# Mutating a minibinder against an archaeal-type peptidyl-tRNA hydrolase

The target is an archaeal-type peptidyl-tRNA hydrolase from Polyangiales.

Target sequence: MDASDGLDDAALWAAFTGKTLTHAQWTHRAHLRVAWLHLSRWSLDEAHLRMRAAIIRLNEVHGLEETPARGYFETLTRVWLVLVAAARRERACASSLAFLHAFPSLLDREAPLRFYTRERLMSAHARSVWVEPDRAPLPEP

Starting binder: MLTKVEKILLKKVEEILKEYGADSSEDVEILRPIPTPDGKLRYTILVWVNGKIVDKIVEIDKALEEEE

Modelled complex:
């Protein structure tokens, strides 16, 4: 069982926004669920800005250093939001856990490599700013 | 008391408050910076306007921060 699966949407939201979500709970599944929750409330652009702020603050609380190689990742954060937004358009779900069940392909942490070479995606440039995909266009959000 | 970087950021906050008609720095939040590959620190300044959020970006030479 994933460390975040025991939190329903209200509990996950409260823990994320209140910065009580532990580093162990801040899993890939939790990232996707939080992205889905933001997109249920805001446009893609506004969701991205709010997630940038929240992730940077959460990283600070967890004691993670922001370096060119680790911390908040601008391009990757946007890519996951686009993938979640596109999936949300295809099927309405009642909860973020139901959403993950409906779209198991999002659980593949390498899904962004369909659109980016690893070199571009993992570059220091892509970490600090948005860069366009170099393999295939992202889906419409 | 204020570093060179802090003075630059506060001046930018004052400009943003004037631009958006905001009365208080509580409408503006500065996130800790992200280092860039060209040797700068990229600050995101968040501005809260009528329940919405927008950003302003300030990039400051990392060497300037280290001098203080």

All structures and binding outcomes here are computed predictions, not laboratory measurements.

## Trial 1: R42L/T44E/G51Y

On the binder's second strand, R42 rests against target V129 and T44 against target R52. Loop residue G51 has no regular contact. What does replacing all three do?

Prediction: Binding is much weaker, and the starting binder remains the working design. The variant has no reliable placement on the target, so its contacts cannot explain the loss.

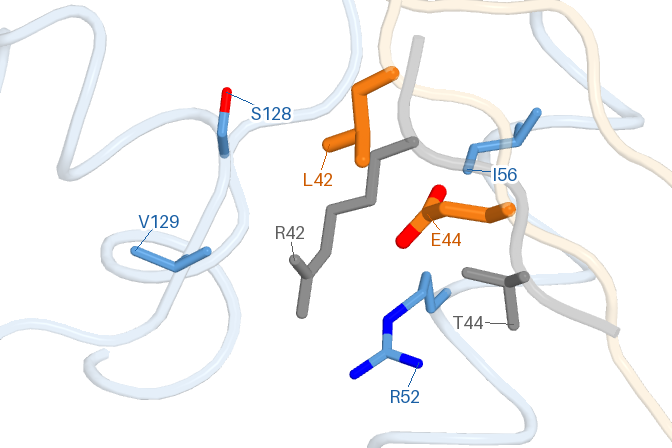
T44E and R42L near target R52, I56, S128 and V129, with old side chains gray, new ones orange and target residues blue. Throughout, dashed lines are the polar contacts of just the one model drawn; the text counts only contacts that most of the models share.

## Trial 2: R42K

Binder R42 lies against target V129. Does a different positive side chain matter?

Prediction: Binding is stronger, and R42K is kept. Lysine hydrogen-bonds to the backbone of target S128, perhaps because its compact tip fits there better. Binder L46 and I53 also gain contact with target L49.

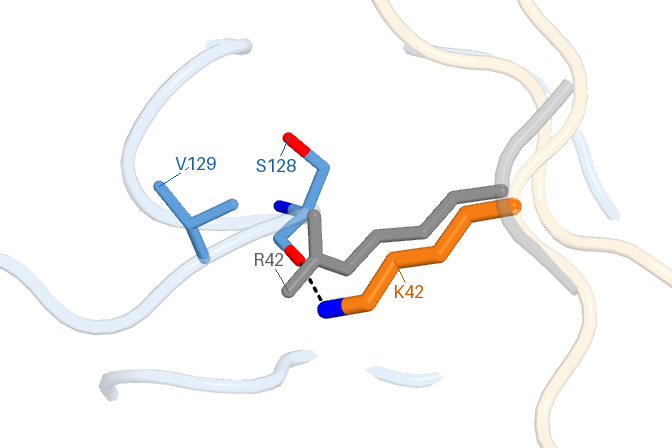
R42K beside target S128 and V129.

## Trial 3: T44F/W48E/D55T

In the working design, T44 and W48 only graze target R52 and R50, respectively. Third-strand D55 touches target L49 and forms a salt bridge with R52. How does this exchange fare?

Prediction: The trio strengthens binding and is carried forward. F44 lies against target R52 and I56, E48 forms a salt bridge with R50, and T55 hydrogen-bonds to R52. Added nonpolar contact and the new charge pair may both help, though neither is tested alone.

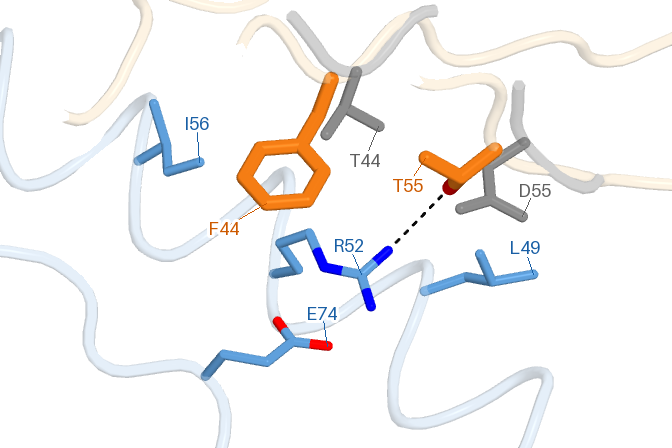
D55T and T44F with target L49, R52 and I56.

## Trial 4: R32N/I34E/F44I

Binder loop residue R32 touches target E60, hydrogen-bonds to the L64 backbone and pairs with E66. First-strand I34 meets target E66, R127 and S128, while F44 covers R52 and I56. What follows from changing them together?

Prediction: Binding is far weaker, and the mutations are dropped. No dependable binding arrangement emerges. Removing a positive charge and adding a negative one near target E66 could be responsible, as could losing the ring.

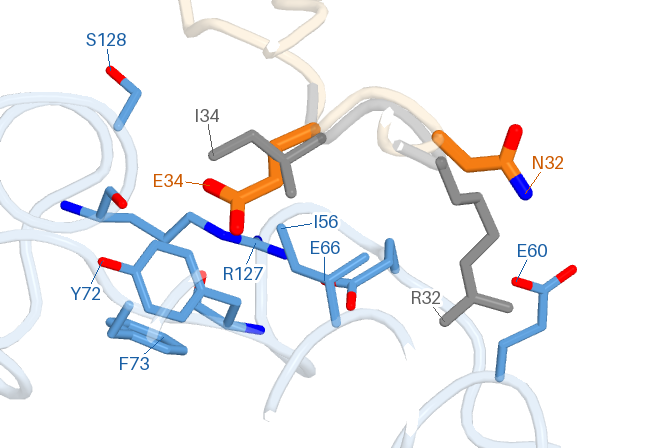
R32N and I34E, overlaid on the earlier design's pose, near target E60, E66, R127 and S128.

## Trial 5: K42R

Binder K42 hydrogen-bonds to the target's S128 backbone. With its strand neighbors now changed, how does arginine do?

Prediction: Much weaker binding results, so lysine stays. Arginine only brushes target S128 and V129. Together with trial 2, this suggests that the backbone bond matters more than charge alone.

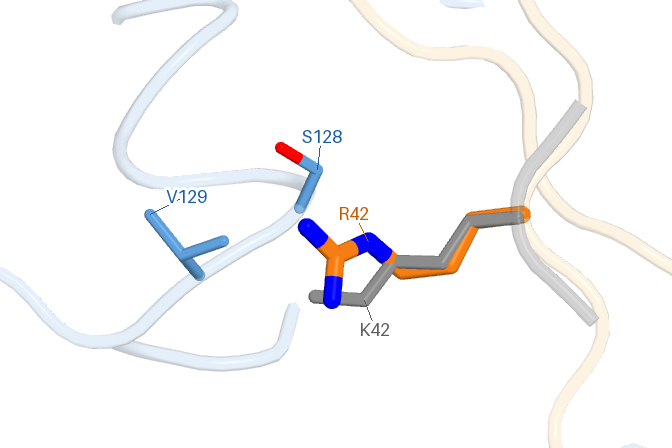
K42R next to target S128 and V129.

## Trial 6: T36A

First-strand T36 lightly touches target S128. What does trimming it do?

Prediction: Binding becomes stronger, and T36A joins the working design. Alanine touches just as lightly, but contact with target R127 passes from binder I34 to P35. The smaller residue may let the strand settle differently.

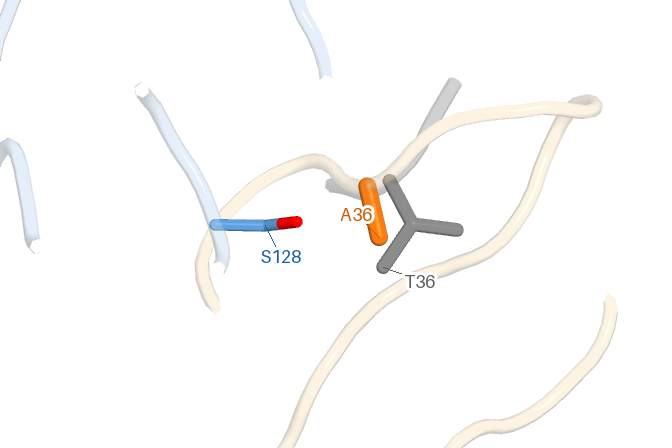
T36A near target S128.

## Trial 7: A22I/I53L/E66D

Third-strand I53 sits against target E46, L49 and R50. The binder's A22 and E66 lie in loops without lasting target contact. Do these swaps matter?

Prediction: They give stronger binding, and all are kept. L53 retains target L49 and R50 but not E46, and binder L46 loses target A53. The contacts do not account for the gain.

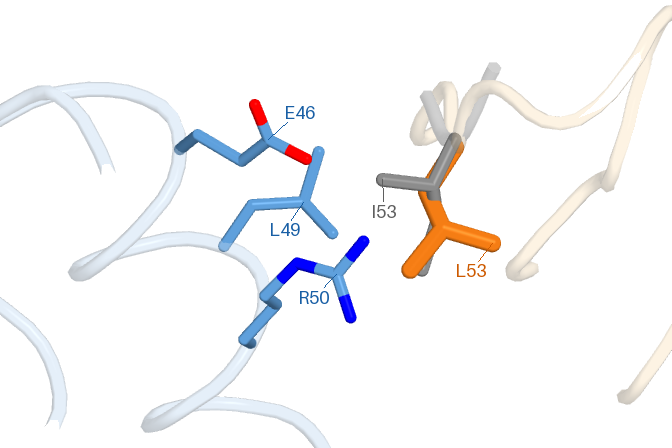
I53L with target E46, L49 and R50.

## Trial 8: P33Y/F44E/T55M

Binder loop residue P33 grazes target E66, F44 lies on R52 and I56, and T55 now only skims L49 and R52. What happens with a ring at 33, an acid at 44 and methionine at 55?

Prediction: Binding is much weaker, and the set is discarded. Y33 reaches target R52 and I56, E44 forms a salt bridge with R52, and M55 touches L49. However, the binder shifts and its R32 loses target E60, L64 and E66. The new contacts apparently cannot repay that disruption.

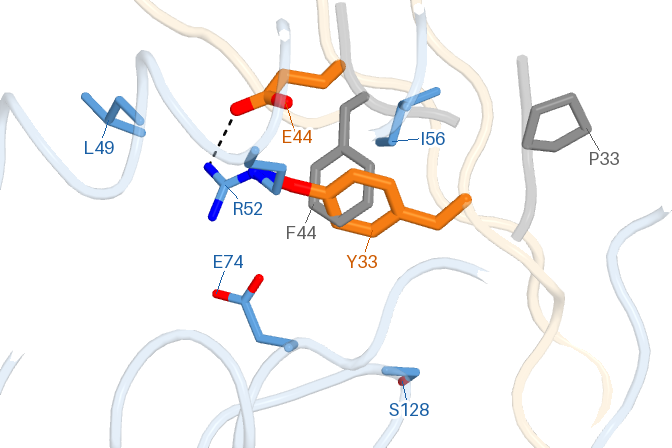
F44E and P33Y near target R52 and I56.

## Trial 9: K7R

K7, in the binder's helix, has no consistent target contact. Does arginine make a difference?

Prediction: Binding is about the same, and K7 stays. Arginine preserves the charge and likewise finds no partner.

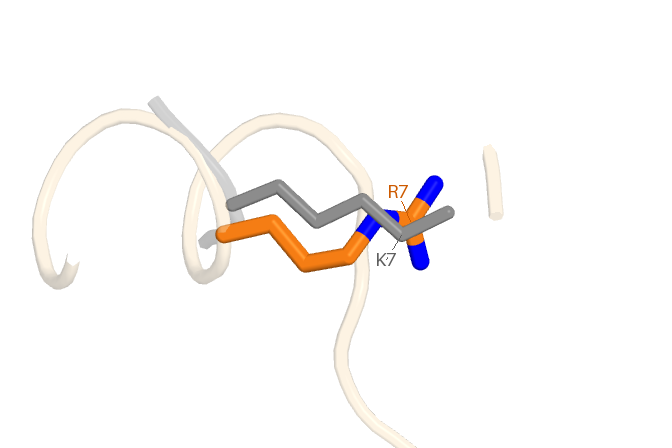
K7R, with no target residue close enough to show.

## Trial 10: L46V

Second-strand L46 touches target L49. What does a shorter side chain do?

Prediction: Binding hardly changes, so L46 remains. Valine only brushes target A53 and R57. Binder G51 gains a backbone hydrogen bond to target R50 while I34 loses S128, changes that may offset each other.

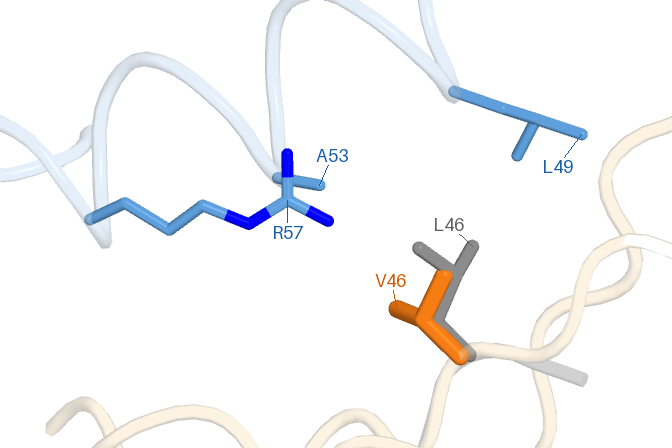
L46V among target L49, A53 and R57.

## Trial 11: S24N

Binder loop residue S24 has no steady partner on the target. What does asparagine bring?

Prediction: Binding stays similar, and the mutation is not kept. Asparagine also remains out of contact, which probably explains the indifference.

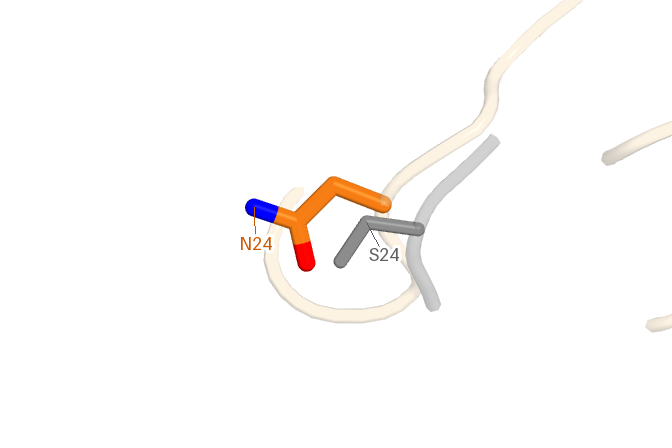
S24N, with no target residue near enough to draw.

## Trial 12: P35A/F44N/L53M

First-strand P35 nestles against target E66, T67, P68 and R127. Binder F44 covers target R52 and I56, and L53 meets L49 and R50. How do their replacements compare?

Prediction: Binding comes out far weaker, leaving the working design unchanged. A35 keeps only target T67 and P68, N44 hydrogen-bonds to R52 without covering I56, and M53 keeps only R50. Thinner packing at three sites is a plausible cause, despite small gains elsewhere.

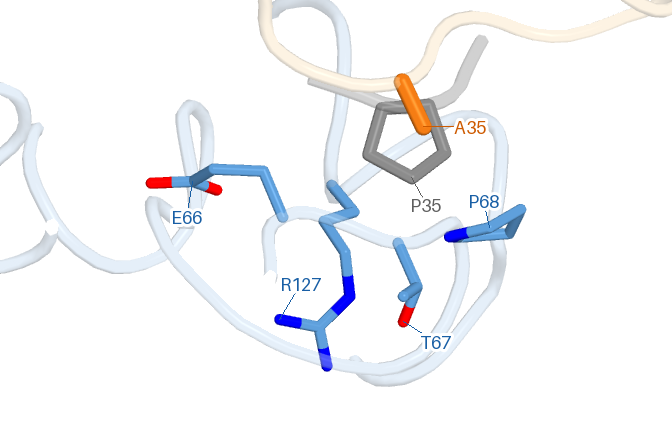
P35A with target E66, T67, P68 and R127.

## Trial 13: L31V

Binder loop residue L31 rests on A53 and I56 of a target helix. How much does one carbon matter?

Prediction: Binding is much weaker, so leucine stays. Valine retains target I56 but loses A53, and nearby contacts rearrange. Leucine's longer reach seems necessary to fill this nonpolar patch.

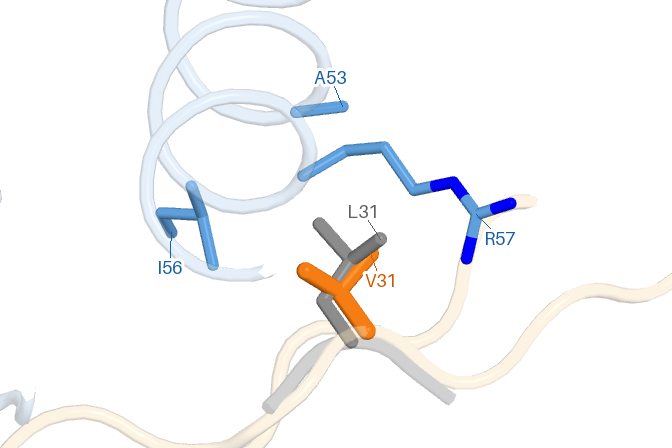
L31V against target A53, I56 and R57.

## Trial 14: R32Y

Binder R32 engages target E60, the L64 backbone and E66. What if an aromatic ring takes its place?

Prediction: Binding is roughly unchanged, and R32 is retained. Tyrosine gives up the hydrogen bond and salt bridge but lies against target E60 and E66. Its broad surface may compensate.

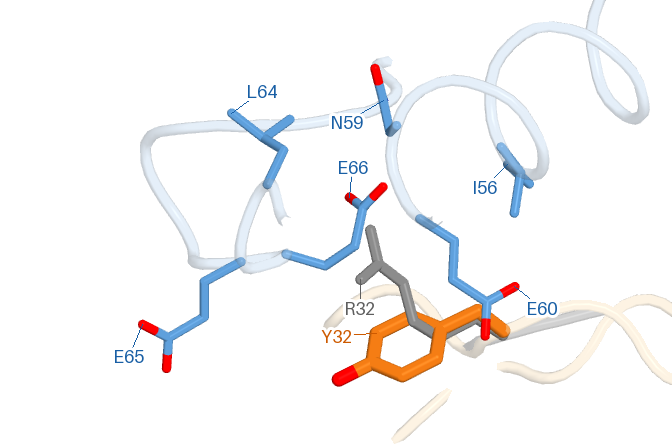
R32Y near target E60, L64 and E66.

## Trial 15: V54I

Third-strand V54 just brushes target L49. What does an extra carbon do?

Prediction: Binding remains comparable, and V54 stays. Isoleucine's contact is equally faint, so the added bulk appears to go unused.

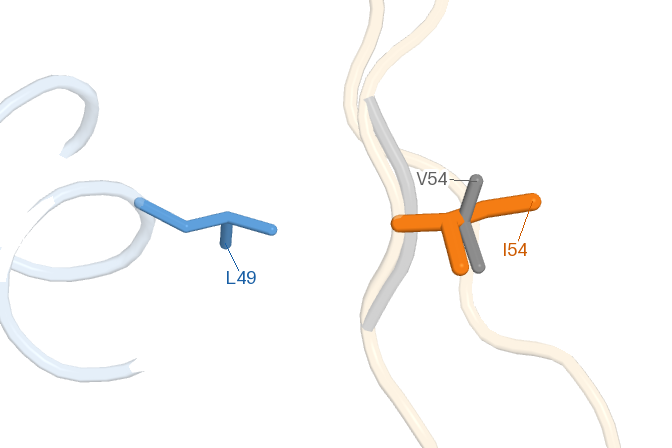
V54I near target L49.

## Trial 16: L17Q/E19K/I45L

L17 and E19 in the binder's helix and I45 on its second strand have no persistent target contacts. What comes of mutating them?

Prediction: Binding is stronger, and all three are adopted. None contacts the target steadily, but binder E48 re-forms its salt bridge with target R50, and the backbones of G51 and L53 hydrogen-bond to target R50 and E46, respectively. Binder I34 loses target S128, and L46 loses L49. The benefit is presumably indirect and cannot be assigned to one mutation.

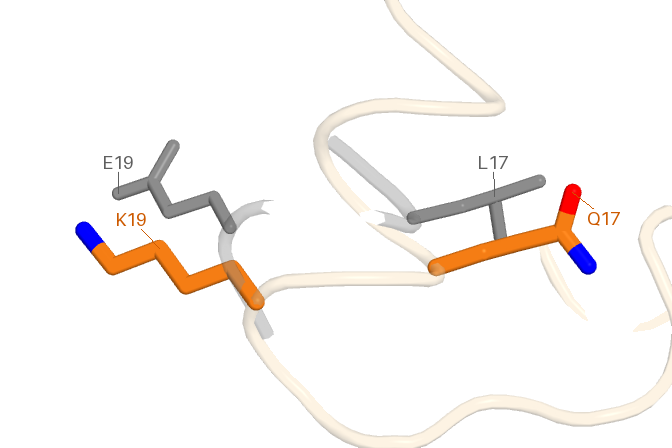
L17Q and E19K, with no target residue within drawing range.

## What the predictions favor

The design from trial 16 is the best overall, with a confidently modelled interface and far stronger predicted binding than the start.

Final binder: MLTKVEKILLKKVEEIQKKYGIDSSEDVEILRPIPAPDGKLKYFLLVEVNGKLVTKIVEIDKALEDEE

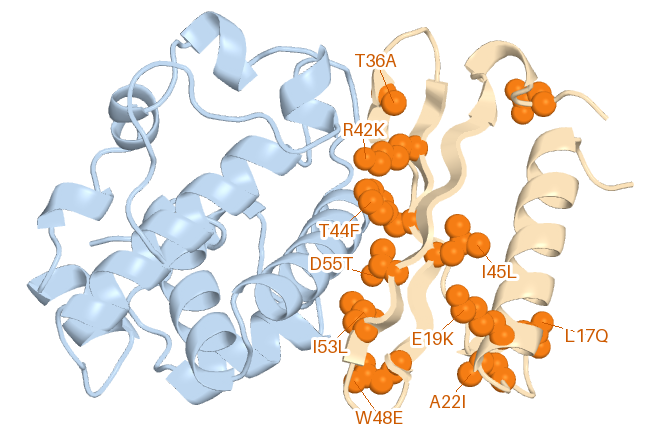
The final complex, with the target pale blue, the binder pale orange and mutated side chains as orange spheres.

The predictions favor nonpolar cover along the target helix carrying L49, A53 and I56. The binder supplies it with leucine at 31, phenylalanine at 44 and leucine at 53, though only position 31 is tested alone. Binder I34, P35 and P37 extend the packing toward target Y72, P68 and H125.

Around this core, the favored design has lysine at 42 for the target's S128 backbone, a small residue at 36, and acids at 29 and 48 facing target R57 and R50. At binder position 32, either arginine or tyrosine suits target E60 and E66.

The clearest substitutions to avoid are valine at 31 and arginine at 42. Every variant that replaces F44 also has much weaker predicted binding, even with a salt bridge to target R52, although each carries other mutations too.